RsfS is a bacterial ribosomal silencing factor that keeps the two ribosomal subunits from joining. The site considered here comprised a face of its β-sheet, the adjoining loops and a helical segment, and the binder was an antibody Fv.

Target sequence: MESLEIAKIAAQTAHEVKADDVLILDVRDMTTVCDYFVIASAPTRIQTKDIARKMEQALEIEGVAKSRIQGRDEASWILLDYGMVVLHVFLTQEREFYDLEGRWSDAEIIFDSNTLSV

Starting design: VH: EVQLVESGGGVVQPGRSLRLSCAASGFTFSSYAMHWVRQAPGKGLEWVAVIWNDGSKKYYADSVKGRFTISRDNSKSTLYLQMNNLRAEDTAVYYCARDLGSNTIFLYLGEYILLYWGQGTLVTVSS VL: QSVLTQPPSVSAAPGQKVTISCSGSSSNIESRTVSWYQQLPGTAPKLLIYDNNKRPSGIPDRFSGSKSGTSATLGITGLQTGDEADYYCGTTIRKTMQEVFGGGTKLTVL

Predicted complex (target, then binder):
């Protein structure tokens, strides 16, 4: 499965389970680290854990290999590394503090849950 | 107390190999990216390589690509630099350094910050 | 021909202020953060400034950093003879995930 499809499934899943401010950033022309960041947040640690679990489940159903994961127990920032796609699920205040999307502000936004058309 | 102790330096002839080690203590080694930085006698700093905290990503300066390999053993809290096909221009003091962040967010911000440094080990490549 | 350009040397008297410049480009300093390192004679480098203007614990506030456009500046006030050292700026090249240092600036306190 192509990296953009992985990113889209993850972002769509996060949006469907009511994650806040879901973004896909295209970083392919900016770095060799990966192709896409998927960024989402929620106001509680329980919600961040649930979003991350739902993203994992959706990708597993599609046959995507399991991620390497960091930060699940603390759940203030959960990182799911699928190789060329990296998922970031933040507690809202941690997202504001680290400002990941601001540090990559010249990246193209492929998906933004706040601007979706019906 | 964070400590980084390099070893394995010495005098070698061109074309030979040498392996450097950096023993780390006083922190959770597996949580941090680690760097090698070198300094030729009388010259400035030259960044050599980084390995991310879990070993998943490694990056090298163009001057050493294909000749040097960075690695780590998190169970031994030890960083390594395997240096093959050594040249006279590789003569330098080699420092290991620990990145600042205790989590991976700083690495995905695309920013390295070399907070703690070892004392260095001298590598001399001469015939 | 360093990616980051620093003056080779600067000097000032004890108690005075000095600034050290670091010039880069839109692909490094402008879009990334800058760190500054001090290397006292015969010692390993030490981090002075990170994230353009932040000091790690133990660094006195007479050391300051700033960034504007493609250039960064280290400021040192109240110069002391113990500040004689080489000073290096550093930044990460995001495209390659490589770190680069400037050529270094030798500070002499006269």
């Amino acid at each position: 499965m192509e990296s953009l499809e992985i990113a889209k499934i993850a972002a769509q899943t996060a949006h469907e389970v009511k994650a806040d401010d879901v973004l896909i950033l295209d970083v392919r022309d900016m770095t060799t680290v990966c192709d896409y960041f998927v960024i989402a947040s929620a106001p509680t640690r329980i919600q961040t854990k649930d979003i991350a679990r739902k993203m994992e489940q959706a990708l597993e159903i599609e046959g995507v290999a399991k991620s390497r994961i960091q930060g699940r127990d603390e759940a203030s920032w959960i990182l799911l590394d699928y190789g060329m796609v990296v998922l970031h699920v933040f507690l809202t205040q941690e997202r504001e503090f680290y400002d990941l999307e601001g540090r990559w502000s010249d990246a193209e936004i492929i998906f933004d849950s706040n601007t979706l058309s019906v | 107390e964070v400590q980084l102790v390099e070893s394995g330096g010495g005098v070698v002839q061109p074309g030979r190999s040498l392996r450097l080690s950096c023993a780390a203590s006083g922190f959770t080694f597996s949580s941090y990216a680690m760097h090698w930085v070198r300094q030729a006698p009388g010259k400035g700093l030259e960044w050599v390589a980084v390995i991310w905290n879990d070993g998943s990503k490694k990056y090298y300066a163009d001057s050493v690509k294909g000749r040097f390999t960075i690695s780590r053993d998190n169970s031994k809290s030890t960083l390594y630099l395997q240096m093959n096909n050594l040249r006279a221009e590789d003569t330098a003091v080699y420092y290991c350094a620990r990145d600042l962040g205790s989590n991976t967010i700083f690495l995905y911000l695309g920013e390295y910050i070399l907070l703690y440094w070892g004392q260095g080990t001298l590598v001399t490549v001469s015939s | 021909q360093s990616v980051l350009t620093q003056p080779p040397s600067v000097s000032a008297a004890p108690g005075q202020k000095v600034t050290i410049s670091c010039s880069g480009s839109s692909s490094n300093i402008e879009s990334r953060t800058v760190s500054w390192y001090q290397q006292l004679p015969g010692t390993a480098p030490k981090l002075l400034i990170y994230d353009n203007n932040k000091r790690p614990s133990g660094i006195p506030d007479r050391f300051s950093g700033s960034k504007s456009g493609t250039s960064a500046t280290l400021g040192i006030t109240g110069l002391q003879t113990g500040d004689e050292a080489d000073y290096y700026c550093g930044t990460t090249i995001r495209k390659t995930m490589q770190e680069v240092f400037g050529g270094g600036t030798k500070l002499t306190v006269l």

All structures and outcomes were computed, so every change in binding is a prediction rather than a measurement. Numbering is sequential along each chain; binder residues are marked VH or VL, and unmarked residues belong to the target.

In the starting model, CDR-H3 lay across Trp77, Leu79 and Val86 of the sheet and reached the helical Leu100 and Arg103. CDR-H2 met Val33 and Arg68, while CDR-L3 followed the loop from Asp29 to Val33. Each step modified the best design so far, termed the parent.

The first step combined VH T104I and VH L115D. VH Thr104 had packed against Gln70, whereas VH Leu115 had no persistent target contact. With both included, the binder was predicted to track the parent closely, and the parent was retained. Isoleucine, β-branched like threonine, preserved the packing, and the aspartate made no lasting contact, which probably explains the tolerance.

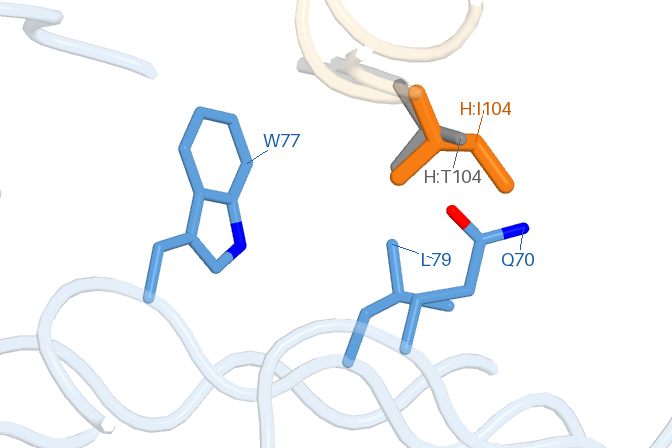
VH T104I near Gln70, Trp77 and Leu79, with the old side chain gray, the new one orange and target residues blue. Here and below, any dashes link polar atoms that lie close in one sampled model; the text follows the consensus of the predictions, so the two can differ.

VH K57R altered a CDR-H2 lysine that packed on Val33 and hydrogen-bonded to its backbone. Predicted binding improved greatly, and the variant became the parent. Arginine kept those contacts and added a hydrogen bond to the Gly83 backbone and a salt bridge with Asp81, while VH Ser56 went from hydrogen-bonding to packing against Arg68. The broad guanidinium group can donate hydrogen bonds in several directions, and apparently bridged acceptors that lysine could not span.

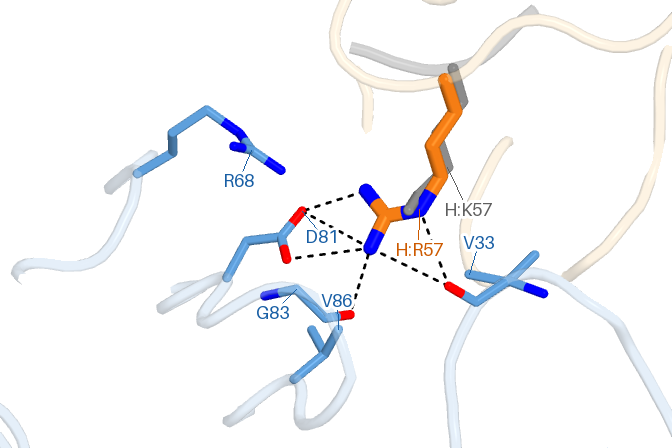
VH K57R with Val33, Arg68, Asp81, Gly83 and Val86.

Next came VH L109Y and VL K95F. The leucine had rested on Leu100 and Arg103, and the lysine had formed main-chain hydrogen bonds with Met30 and Thr32. In this variant, modelled recognition of the target was far poorer, and it was discarded. The pose shifted: the tyrosine lay on Met30 and Trp104, the phenylalanine lost the Met30 bond, and VH Tyr108 lost its contacts with His88 and Trp104. One or both rings may have been too bulky for the original arrangement.

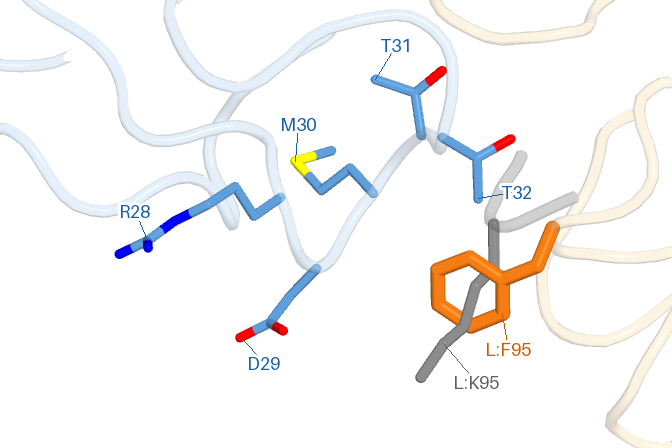
VL K95F beside the target segment from Arg28 to Thr32.

VH Y108G was paired with VL R94F. The tyrosine had covered Val33, Leu79, Val86 and His88 and hydrogen-bonded to Asp81; the arginine had engaged Thr31, Arg103, Trp104 and Asp106. With these substitutions, the binder was expected to fall far short of the parent, which was kept. Glycine retained only a main-chain bond to Trp104, and phenylalanine gave up the Arg103 hydrogen bond and Asp106 salt bridge. Stripping a large side chain from the hydrophobic sheet was probably costly, although the two effects were not separated.

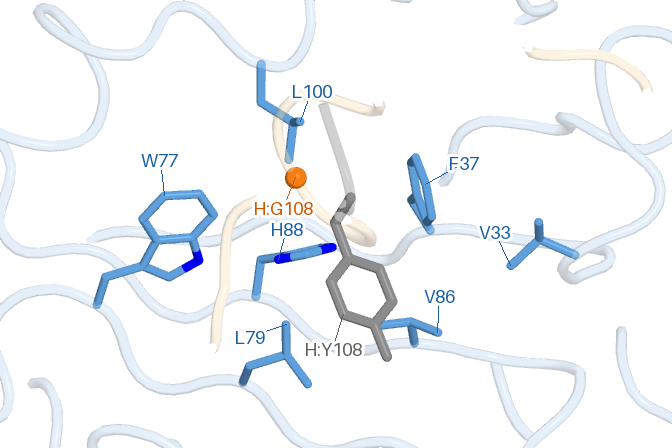
VH Y108G over Val33, Phe37, Leu79, Val86 and His88.

VL T33S shortened a CDR-L1 threonine that only grazed Arg103. Computed binding held steady, and the parent stood. Serine made the same marginal contact, suggesting that the missing methyl group had contributed little.

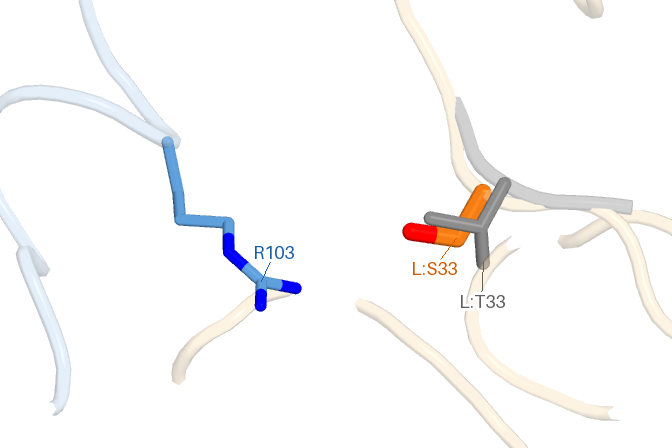
VL T33S beside Arg103.

The same position was changed again in VL T33E, together with VH Y59I, which replaced a tyrosine at the fringe of Thr32 and Val33. Predicted recognition was poorer, and neither was adopted. Glutamate formed a salt bridge with Arg103 and isoleucine remained marginal, but VH Trp52 left Val33, VH Asp54 lost its salt bridge with Arg68, and VH Tyr108 its bond to Asp81. The new ion pair, despite added hydrogen bonds elsewhere, seemingly could not offset these losses.

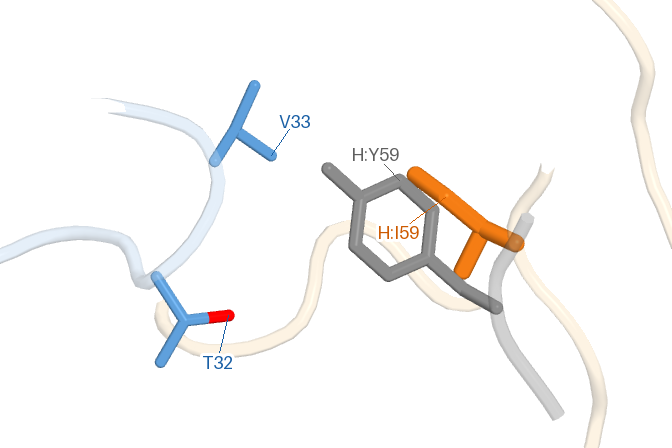
VH Y59I beside Thr32 and Val33.

VH Y59E revisited that tyrosine, alongside VL M97Y at a methionine packed against Val33. With this pair, the binder was predicted to underperform the parent severely, and the pair was dropped. The complex could not be placed reliably, so contacts offered no explanation. A new charge or a rigid ring may have fitted poorly beside Val33.

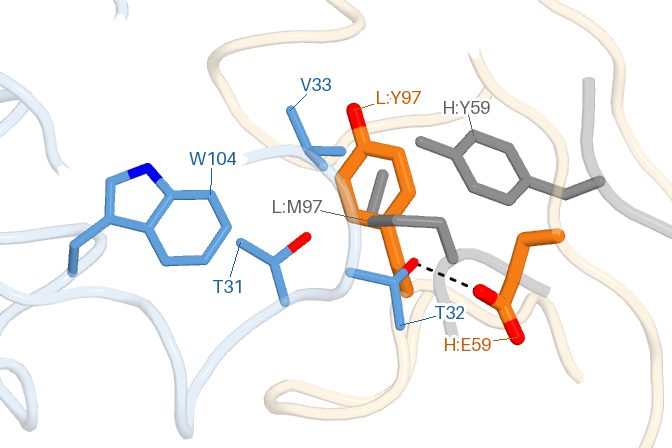
VL M97Y and VH Y59E with Thr31, Thr32, Val33 and Trp104.

VH I105R and VH Y108M both fell in CDR-H3, where the isoleucine had packed on Trp77 and Tyr98 and the tyrosine had covered the patch around Val86. Predicted binding rose sharply, and this design became the parent. Arginine lay along Gln70, Trp77 and Leu79 and hydrogen-bonded to the Trp77 backbone. Methionine gave up the Asp81 bond but kept the packing and reached Phe37, while VL Arg94 lost its Asp106 salt bridge. A flexible nonpolar chain plausibly suited the patch, and arginine offered both packing surface and a polar tip, but neither was tested alone.

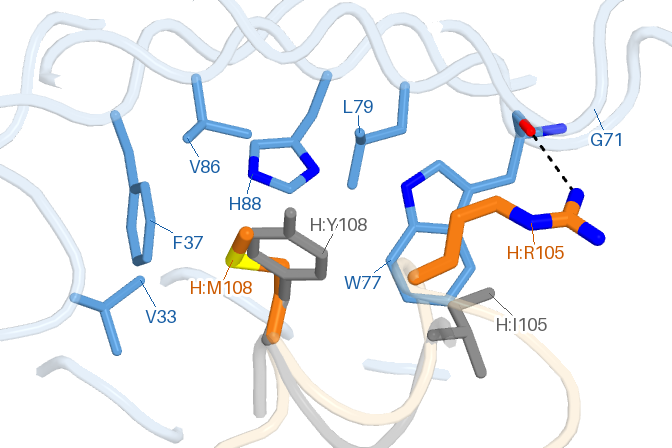
VH Y108M and VH I105R with Val33, Phe37, Trp77, Leu79, Val86 and His88.

VH N53P and VH R57Y replaced an asparagine that brushed Gln70 and the arginine linking Val33, Asp81 and Gly83. Modelled recognition was much poorer, and the parent was unchanged. Proline made no stable contact. Tyrosine packed on Val33 and hydrogen-bonded to Asp81, but the salt bridge and the bonds to the target backbone vanished, as did the packing of VH Trp52. A neutral hydroxyl was probably an inadequate substitute for guanidinium, and proline may also have strained the loop.

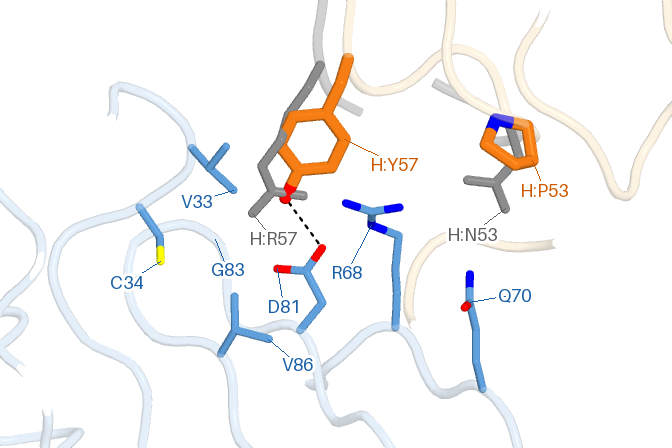
VH R57Y and VH N53P with Val33, Arg68, Gln70, Asp81 and Gly83.

VH N103H exchanged another asparagine at the edge of Gln70. With it, the binder was expected to match the parent, and it was not carried forward. Histidine remained peripheral, while VH Arg105 gained a main-chain bond to Gln70 and VH Thr104 stopped packing there, changes that may have cancelled.

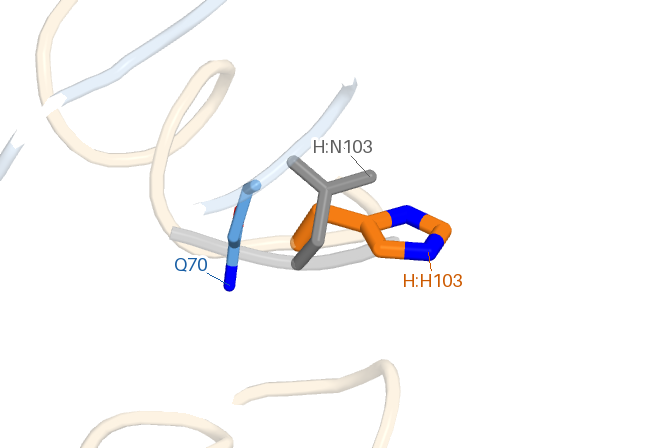
VH N103H beside Gln70.

VH T104A and VH R105K were introduced together. The threonine had hydrogen-bonded to Gln70 and packed on it and Leu79, next to the arginine spanning Gln70, Trp77 and Leu79. Computed binding deteriorated markedly, and both were rejected. Alanine scarcely reached the target, and lysine held Trp77 and Leu79 but not Gln70. The likely cause was that both positions released Gln70 at once.

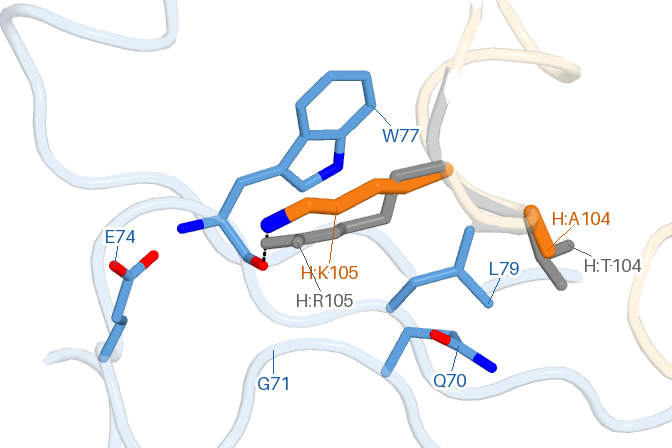
VH R105K and VH T104A with Gln70, Gly71, Glu74, Trp77 and Leu79.

VH R57I and VH Y59F changed the arginine paired with Asp81 and the tyrosine bordering Thr32 and Val33. Predicted recognition was far poorer, leaving the parent in place. Phenylalanine packed on Val33, but isoleucine made no sustained contact, and VH Thr104 lost its packing. A short hydrocarbon side chain cannot reproduce the arginine's polar network, which probably accounted for much of the decline.

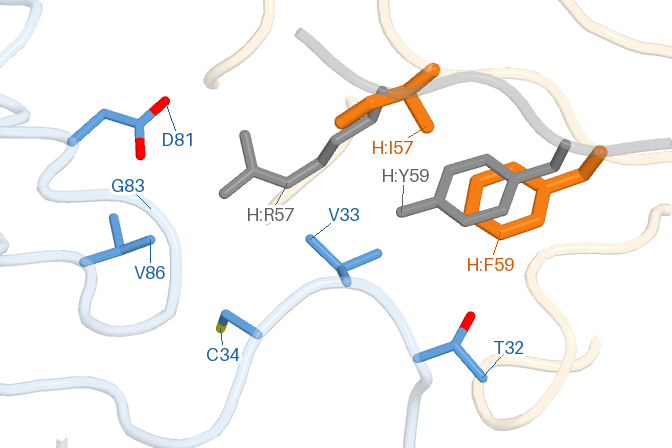
VH R57I and VH Y59F with Thr32, Val33, Asp81 and Gly83.

VH R57V replaced the same arginine, and VH F106V a phenylalanine resting on Tyr98. With both present, the binder was predicted to bind far less well, and the variant was set aside. No dependable model of the complex emerged, so the cause remained uncertain, although valine likewise lacks the arginine's charge and reach.

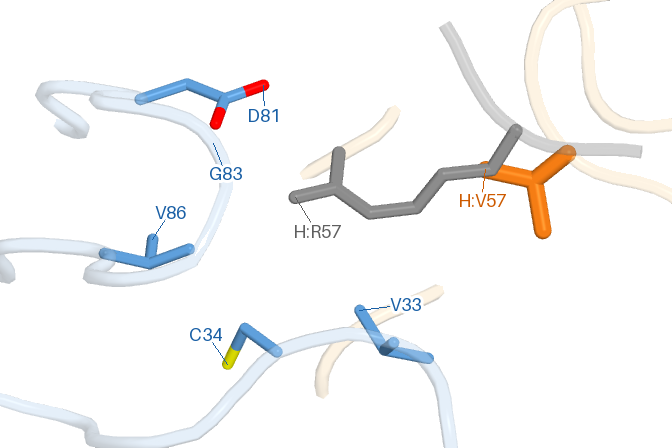
VH R57V with Val33, Cys34, Asp81, Gly83 and Val86.

VH N53D altered the CDR-H2 asparagine that skimmed Gln70, while VL I29K replaced an isoleucine with no regular target contact. Predicted binding improved, and the variant became the parent. Aspartate hydrogen-bonded to Gln70, as did the main chain of VH Arg105, although VH Thr104 ceased packing there. The lysine stayed off the target. A carboxylate is a good acceptor for a glutamine amide, making aspartate the likelier contributor, though an indirect effect of the lysine was not excluded.

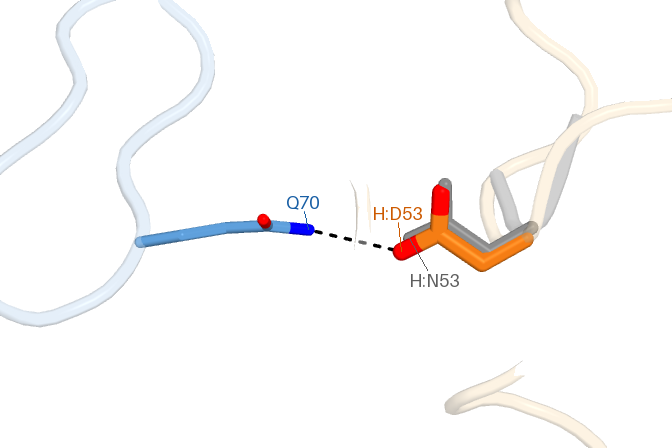
VH N53D beside Gln70.

VH Y59L and VH L109M replaced the tyrosine near Thr32 and Val33 and a leucine by then packed among Trp77, Tyr98, Leu100 and Arg103. Modelled recognition was poorer, and the parent was retained. Methionine kept the same partners and the new leucine only grazed Thr32, so the contacts did not clearly explain the decline.

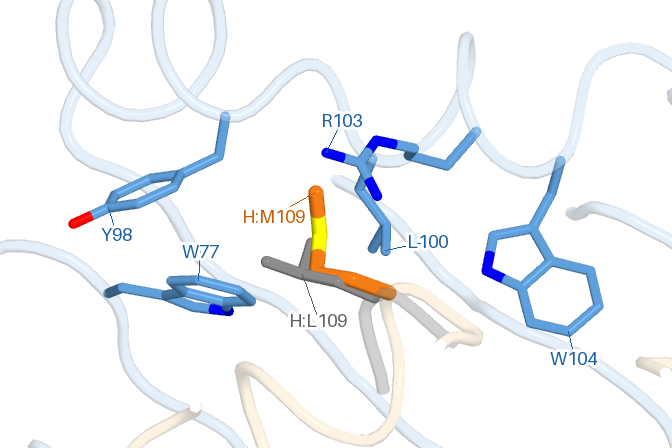
VH L109M with Trp77, Tyr98, Leu100, Arg103 and Trp104.

The best design overall carried VH N53D, K57R, I105R and Y108M with VL I29K. It was predicted to bind far better than the starting Fv, and its confidently modelled interface also included a salt bridge from VH Arg105 to Glu74.

Final design: VH: EVQLVESGGGVVQPGRSLRLSCAASGFTFSSYAMHWVRQAPGKGLEWVAVIWDDGSRKYYADSVKGRFTISRDNSKSTLYLQMNNLRAEDTAVYYCARDLGSNTRFLMLGEYILLYWGQGTLVTVSS VL: QSVLTQPPSVSAAPGQKVTISCSGSSSNKESRTVSWYQQLPGTAPKLLIYDNNKRPSGIPDRFSGSKSGTSATLGITGLQTGDEADYYCGTTIRKTMQEVFGGGTKLTVL

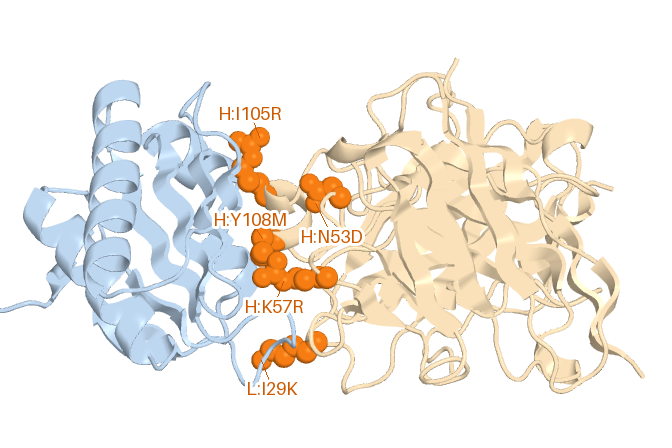
The final complex, with the target pale blue, the binder pale orange and side chains differing from the start as orange spheres.

Taken together, the predictions favored a hydrophobic center bordered by polar anchors. The center called for a sizeable nonpolar residue such as methionine at VH 108, over Val33, Phe37, Leu79, Val86 and His88, with VH Phe106 and VH Leu109 covering Trp77 and Tyr98. Arginine was preferred at VH 57, bridging Asp81 and the backbones of Val33 and Gly83, and at VH 105, along Trp77. Gln70 was best served by hydrogen-bonding partners such as VH Asp53 and VH Thr104, while VL Arg94 and VL Lys95 held the loop from Asp29 to Thr32.

The predictions disfavored removing the charge at VH 57, stripping VH 108, shortening VH 104 and 105 together, and introducing aromatic rings at VL 94, 95 or 97 or VH 109. Every variant lacking VH Tyr59 also fared worse, despite its slight contact. Because these losses all arose from paired substitutions, the contribution of each position remained an inference.